The target was a DUF3937 domain-containing protein from Bacillaceae.

Target sequence: MEKLSKVLFWGGIAYFVIIALTNLDSTFHLNATQYVPEGEDPDPLRITEVINDVVYPAYNALILIALSYITKCFSKEEA

Starting minibinder sequence: SRELRRERLIATHLAQTVLTAKIVDITLDYMAKELKEKAKGGGEEAEKEVEKKIKAVKDILSSPIIPQAIPILNQ

A model of the two together, with the target as the first chain:
């Protein structure tokens, strides 16, 4: 149970970092390579899209970190 | 082009949420089996208490997954 708690905690942190960076890279790349018809303006990158790229993986990572805490509590109860 | 970005975000987030839910389910099932095996010496009452605790945790953790999906569908 103690090893499982550590795996979940560090797994949650790694998950957040990897997914947040991937989401941000995809958003910026698609905005930079967007097709703009002649005579039209490019679509602006909205700050809410950038925020969501981080918030969604943060929410999932927090669930995993909460699970790591629960496994740690059960390990202490047995002892 | 904005529509395409939004569709990609929804699909990615849904896949991540499903994966997270599966990891939670697998972890809690493993914990339930380990705790029940140790509780066999404590009798039927001890096994029922372990099941109650695990069910309560599953209910708490699964609640955030459903609300997280609803805002995406409304975008």
């Amino acid at each position: 149970m103690e090893k499982l708690s550590k795996v979940l905690f560090w797994g949650g942190i790694a998950y957040f970092v990897i997914i947040a960076l991937t989401n941000l890279d995809s958003t910026f790349h698609l905005n930079a390579t967007q097709y703009v018809p002649e005579g039209e303006d490019p679509d602006p990158l909205r700050i809410t899209e950038v925020i969501n790229d981080v918030v969604y993986p943060a929410y999932n990572a927090l669930i995993l970190i909460a699970l790591s805490y629960i496994t740690k509590c059960f390990s202490k109860e047995e002892a | 082009s904005r529509e395409l970005r939004r569709e990609r975000l929804i699909a990615t987030h849904l896949a991540q949420t499903v994966l997270t839910a599966k990891i939670v389910d697998i972890t809690l099932d493993y914990m339930a089996k380990e705790l029940k095996e140790k509780a066999k010496g404590g009798g039927e009452e001890a096994e029922k208490e372990v099941e109650k605790k695990i069910k309560a945790v599953k209910d708490i953790l699964s609640s955030p997954i459903i609300p997280q999906a609803i805002p995406i569908l409304n975008q």

All structures and outcomes described here were predicted computationally, and none was verified by measurement.

The first mutant combined K38E, a charge reversal in the binder's first helix, with K53R in its second. Neither lysine had assignable contacts, because the starting design could not be placed reliably on the target. The pair was computed to be neutral. Placement remained uncertain, so contacts offered no explanation, and the starting design stayed as the reference, the best design so far.

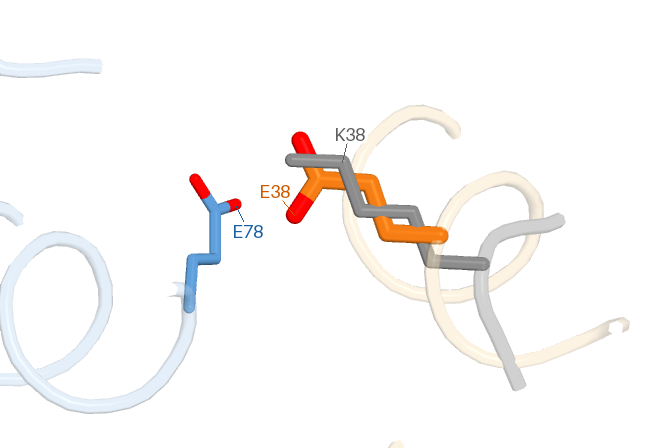
K38E is shown near target Glu78, with the old side chain in gray, the new one in orange and the target in blue. In every panel, a dashed line is a polar contact in that particular model; a bond that most other predictions lack is treated as absent in the text.

R2P put a proline at the start of the first helix, while P64L removed one from the second; neither old residue had a defined partner. This mutant was computed to be strongly favorable and became the reference. The binder now had a defined position, with Pro2 grazing target Asp43 and the backbone of its Leu64 hydrogen bonding to target Tyr59. Proline suits a helix's first turn but disrupts its middle, so a more regular second helix may have helped, although the mutations were not tested separately.

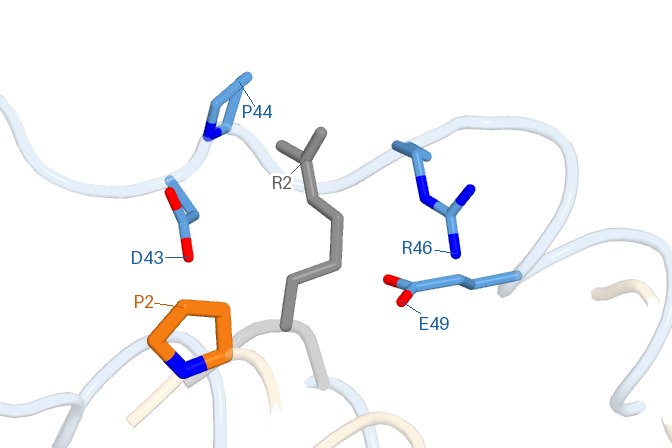
R2P is shown with target Asp43, Pro44, Arg46 and Glu49.

Next came H13G and I65R. Binder His13 had rested against target Asn52 and Tyr56, and binder Ile65 against target Ile63. The result was computed to be strongly unfavorable, and the binder no longer had a reliable placement. Glycine removed a side chain and may have loosened the helix, while arginine brought charge to a hydrophobic contact. Either could have been responsible.

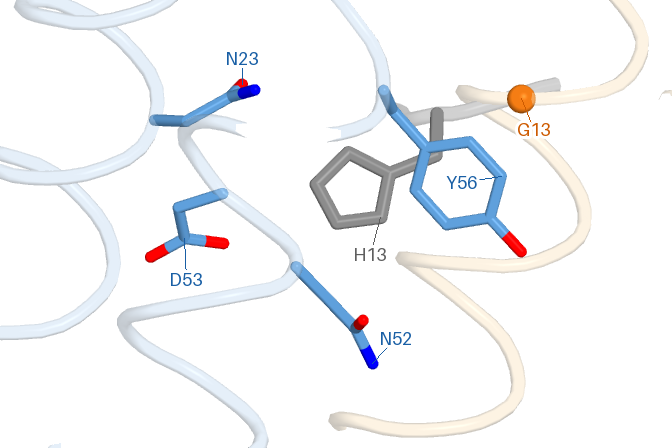
H13G is shown with target Asn23, Asn52, Asp53 and Tyr56.

P2K and R8Q replaced the proline that grazed target Asp43 and an arginine lying against target Leu30. Together they were computed to make little difference, and the reference was kept. Binder Lys2 made fuller contact with Asp43, whereas Gln8 only just reached Leu30. The changes may have offset each other, but proline did not appear essential at position 2.

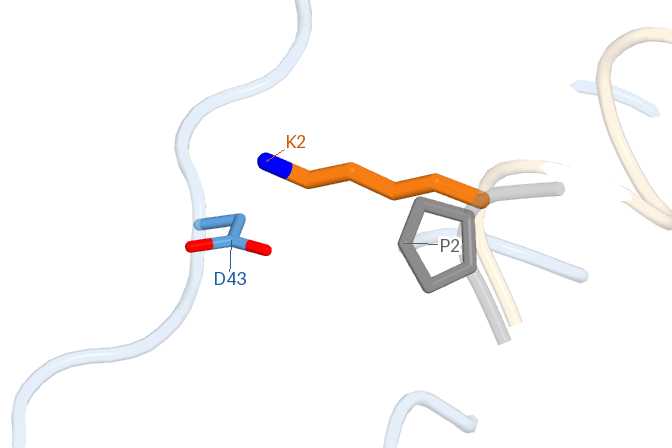
P2K is shown beside target Asp43.

Q68N and P71D altered the far end of the second helix. Binder Gln68 had touched target Tyr59 and hydrogen bonded to Asn60, while binder Pro71 skimmed target Tyr56. Computed to be favorable, this mutant became the reference. Asn68 kept only the Tyr59 contact, but Asp71 hydrogen bonded to Tyr56 through both backbone and side chain. Elsewhere, binder Thr17 gained a hydrogen bond to target Asn60, and binder Thr20 met target Leu64. Replacing another helical proline plausibly let both helices settle better.

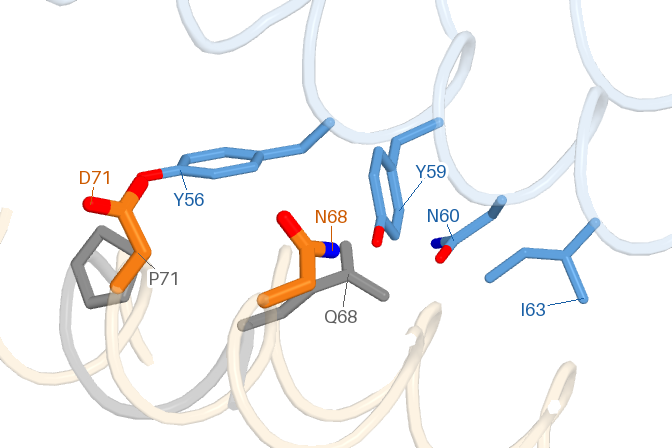
Q68N and P71D are shown with target Tyr56, Tyr59, Asn60 and Ile63.

Y30L and D71R changed a tyrosine that leaned on target Leu4 and the aspartate bonded to target Tyr56. The combination was computed to be unfavorable. Binder Leu30 found no lasting partner, and Arg71 lay against Tyr56 without hydrogen bonding. Binder His13 also left target Asn52, and binder Glu34 approached the like-charged target Glu78. Lost contacts and charge repulsion could both have contributed.

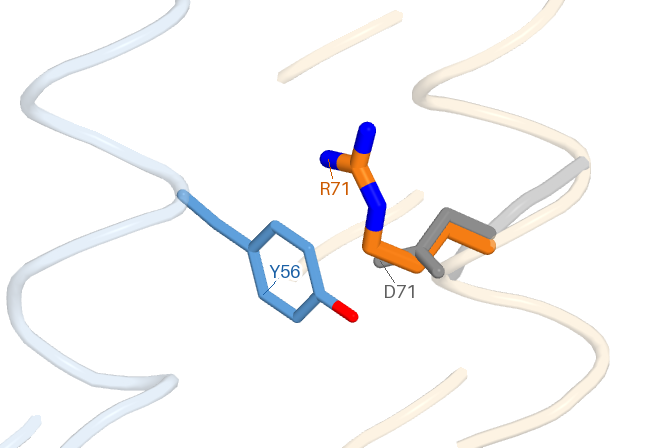
D71R is shown with target Tyr56.

N68Q and D71A replaced the asparagine touching target Tyr59 and, again, the aspartate bonded to target Tyr56. The computed effect was negligible, so the reference stood. Binder Gln68 contacted both tyrosines and hydrogen bonded to target Asn60 and the Tyr56 backbone, while Ala71 hardly reached Tyr56. This mutant differed from the previous reference only in having alanine instead of proline at 71, which suggested that removing proline mattered more than adding aspartate.

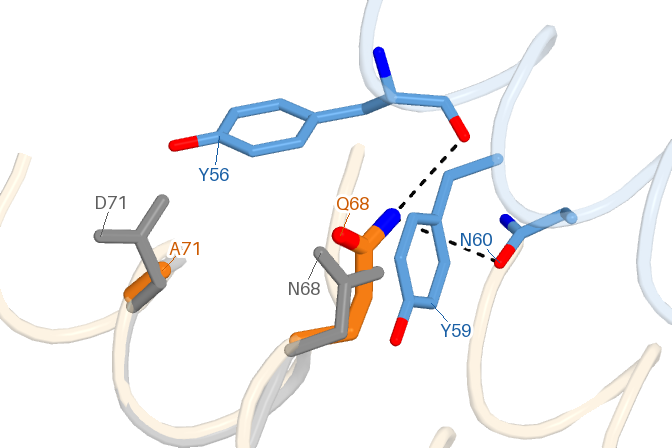
N68Q and D71A are shown with target Tyr56, Tyr59 and Asn60.

L64M and Q75M introduced methionines where the binder's Leu64 backbone had hydrogen bonded to target Tyr59, and its Gln75 to target Asn52. They were computed to be neutral and were not carried forward. Met64 preserved the backbone bond, but Met75 only brushed target Asn52 and Tyr56. Binder Asn68 gained contact with Tyr56, while binder Asp71 lost its backbone bond there and His13 left Asn52. The lost contacts were apparently dispensable in this setting.

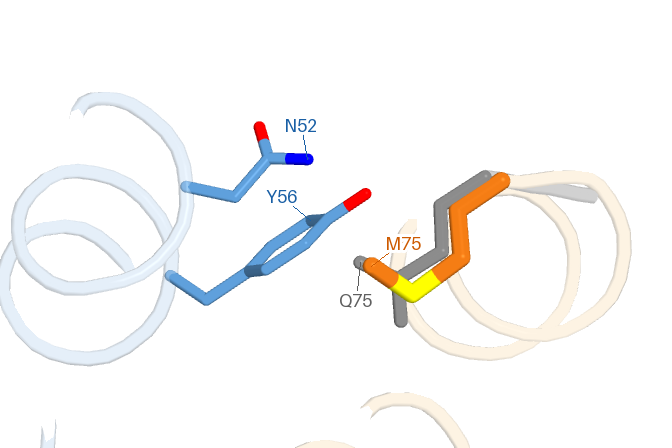
Q75M is shown with target Asn52 and Tyr56.

M31Q was then paired with K53R. Binder Met31 had nestled among target Met1, Thr71 and Phe74, and binder Lys53 had lain on Phe74 while forming a salt bridge with target Glu77. No appreciable change was computed, and the reference remained. Gln31 kept the methionine's partners, reached target Leu4 and hydrogen bonded to Thr71, while Arg53 reproduced the lysine's contacts. The cost of taking a polar amide out of water may have cancelled the benefit of its new bond.

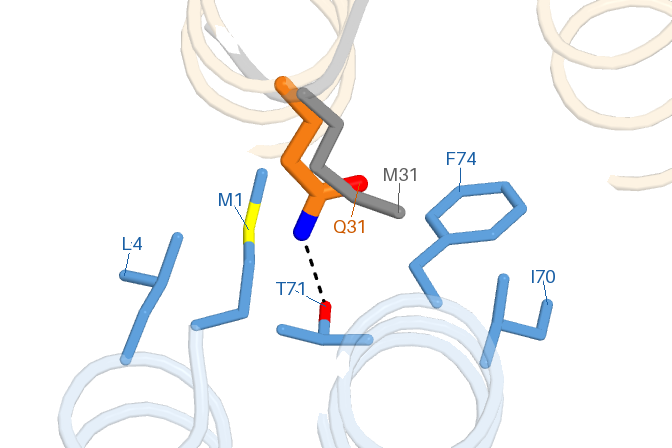
M31Q is shown with target Met1, Leu4, Ile70, Thr71 and Phe74.

L9Y and Q16S both lay in the first helix. Binder Leu9 had touched target Glu49, while binder Gln16 contacted target Ile19, hydrogen bonded to Asn23 and used its backbone to bond to Tyr15. This pair was computed to be unfavorable. Tyr9 kept Glu49 and added a hydrogen bond to target Asn52, but Ser16 retained only the backbone bond. Serine was probably too short to stand in for glutamine, and tyrosine may have crowded binder His13, which lost contact with Asn52.

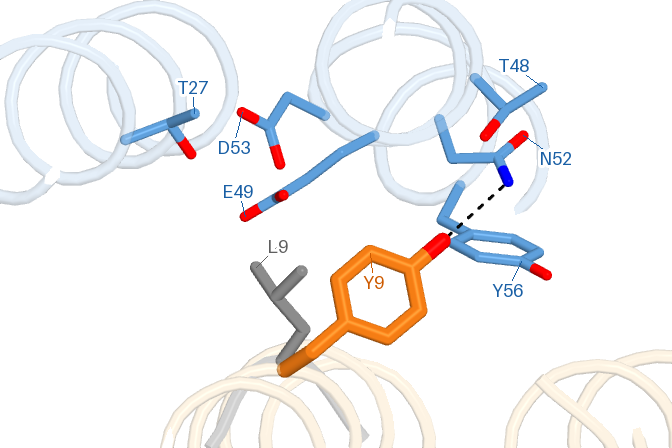
L9Y is shown with target Thr27, Thr48, Glu49, Asn52, Asp53 and Tyr56.

N68V and D71Y revisited the asparagine against target Tyr59 and the aspartate bonded to target Tyr56. The computed outcome was unfavorable. Val68 touched both tyrosines, and Tyr71 rested on Tyr56 without the aspartate's hydrogen bonds. Valine is a mediocre helix former, which may have played a part. Bulk at 71 was another suspect, since arginine and tyrosine both appeared in unfavorable mutants, whereas alanine had been tolerated.

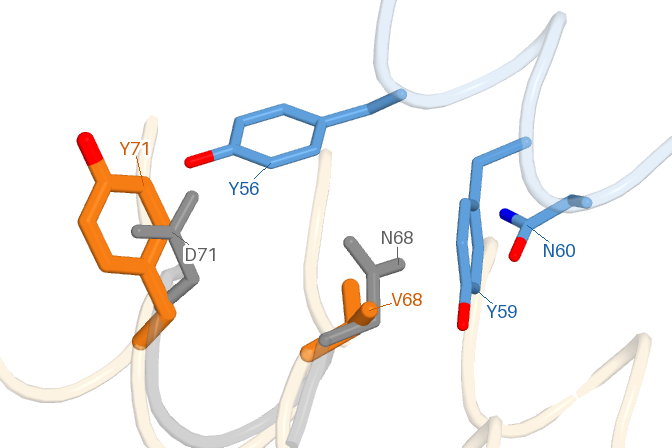
N68V and D71Y are shown with target Tyr56, Tyr59 and Asn60.

L35H and K53W replaced a leucine set against target Met1, Phe74 and Glu78, and the lysine that touched Phe74 and paired with target Glu77. The mutant was computed to be strongly unfavorable. Both new residues contacted only Phe74, so the salt bridge was gone, and the distant binder Asp71 lost its backbone bond to target Tyr56. This patch seemed to prefer aliphatic packing and a flexible positive charge to rings, though the blame could not be divided.

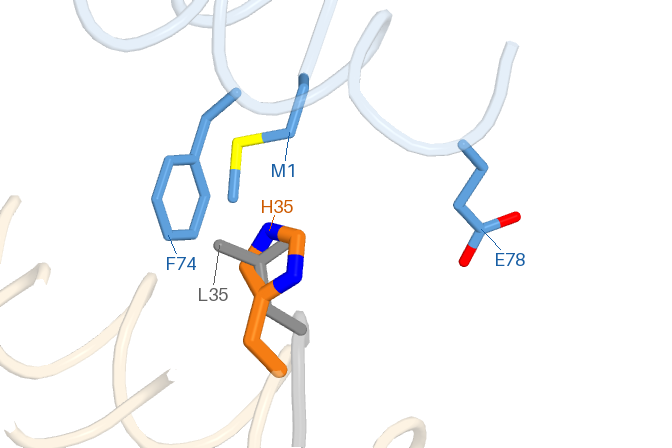
L35H is shown with target Met1, Phe74 and Glu78.

A32K was combined with K53R. Binder Ala32 had no persistent target contact, and Lys53 engaged target Phe74 and Glu77. These mutations were computed to be favorable, and both entered the reference. The contacts did not explain the gain, as Lys32 had no regular partner and Arg53 did what lysine had done. K53R had previously appeared in neutral mutants, hinting at an indirect contribution from Lys32, but A32K was never tried alone.

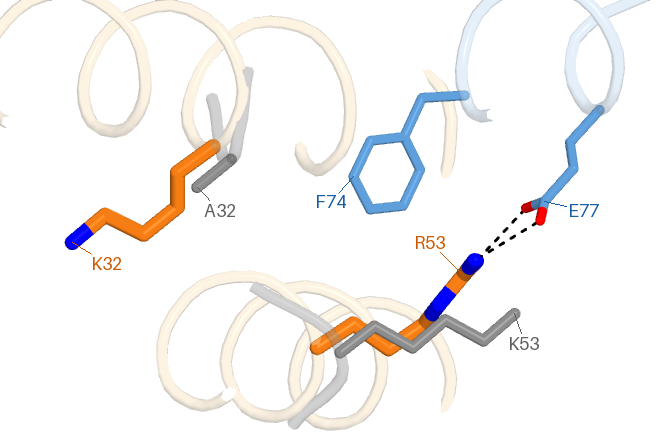
K53R and A32K are shown with target Phe74 and Glu77.

L9F and L28I exchanged binder leucines that touched target Glu49 and Leu67, respectively. The exchange was computed to be unfavorable. Phe9 shifted to target Asn52 and Tyr56, and Ile28 made no sustained contact. Binder His13, Thr17 and Ile54 lost their respective interactions with target Asn52, Asn60 and Phe74. As with tyrosine, a ring at 9 may have competed with His13, while isoleucine's earlier branching may have put Leu67 out of reach.

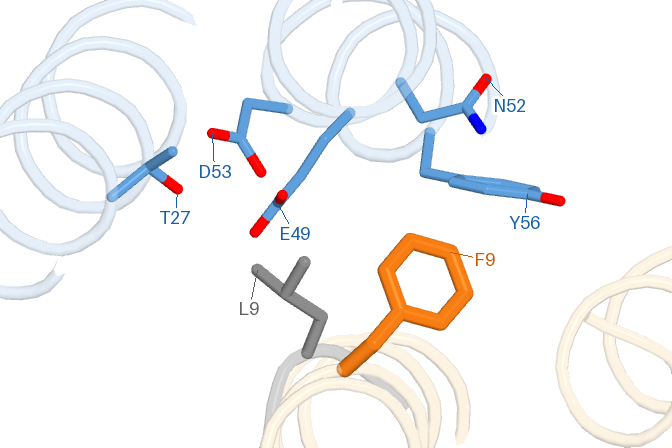
L9F is shown with target Thr27, Glu49, Asn52, Asp53 and Tyr56.

R8H and T20V changed the arginine lying on target Leu30 and a threonine surrounded by target Asn60, Ile63 and Leu64. The pair was computed to be favorable and became the reference. His8 kept Leu30 and hydrogen bonded to target Ser26, while Val20 kept the threonine's neighbors and added target Tyr15. Binder Leu61 and Leu64 also gained contact with target Ile70 and Ile63, respectively. Swapping a hydroxyl for a methyl probably suited this largely hydrophobic site, although the histidine's bond could have mattered as much.

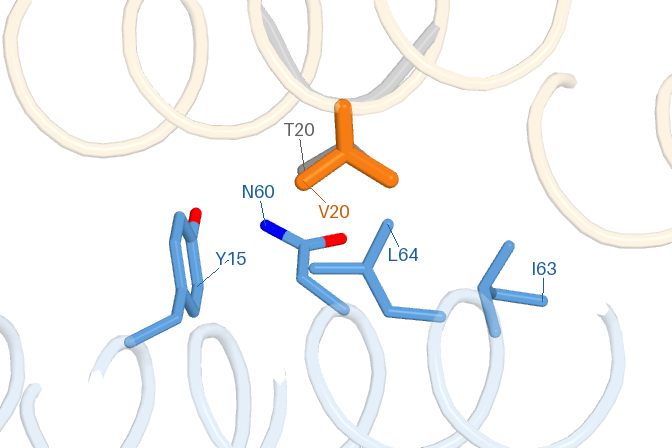
T20V is shown with target Tyr15, Asn60, Ile63 and Leu64.

Q16N shortened the glutamine that engaged target Tyr15, Ile19 and Asn23, and N68D put a charge on the residue touching target Tyr59. Their effect was computed to be strongly unfavorable. Asn16 merely rested on Tyr15, while Asp68 stayed against Tyr59. Binder Arg5 lost its hydrogen bond to the target Pro44 backbone, and binder His8 its bond to target Ser26. As with serine, inadequate reach at 16 was a plausible cause, but a carboxylate beside an aromatic ring may also have been costly.

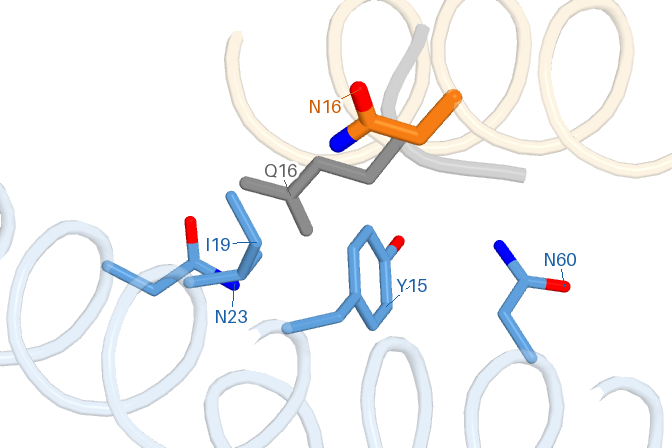
Q16N is shown with target Tyr15, Ile19, Asn23 and Asn60.

The best design overall carried R2P, R8H, T20V, A32K, K53R, P64L, Q68N and P71D. It was computed to be far more favorable than the start and had a confidently predicted interface.

Final sequence: SPELRREHLIATHLAQTVLVAKIVDITLDYMKKELKEKAKGGGEEAEKEVEKRIKAVKDILSSLIIPNAIDILNQ

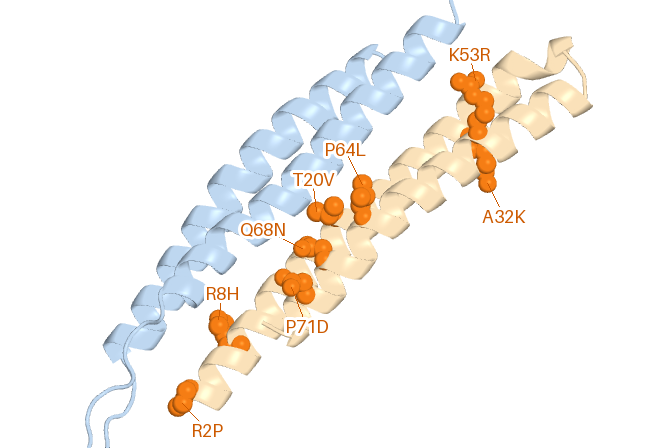
The whole final complex is shown with the target in pale blue, the binder in pale orange and the side chains that differ from the start as orange spheres.

The predictions favored two helices without internal prolines, presenting a hydrophobic stripe to the target. Binder Val20, Ile23, Val24, Thr27, Leu28, Val57, Leu61, Leu64 and Ile65 together covered target Ile63, Leu64, Leu67 and Ile70. At one end, binder Tyr30, Met31, Leu35 and Ile54 extended this packing over target Met1, Leu4 and Phe74, with glutamine tolerated at 31. Long, positive side chains at binder positions 38 and 53 paired with target Glu78 and Glu77.

At the other end, the predictions favored polar groups with suitable reach. Binder Arg5 paired with target Glu49, and binder His8, His13, Gln16 and Thr17 hydrogen bonded to target Ser26, Asp53, Asn23 and Asn60, respectively. Target Tyr56 and Tyr59 were best matched by a neutral amide at binder position 68 and a small residue, aspartate or alanine, at 71.

Because mutations came in pairs, the warnings about single binder positions remained inferences. The predictions argued against aromatic rings at 9, glycine at 13, shorter side chains at 16, valine or aspartate at 68 and bulk at 71. They also disfavored giving up packing at 28, 30 or 35, losing the salt bridge at 53, or placing a charge in the hydrophobic stripe at 65.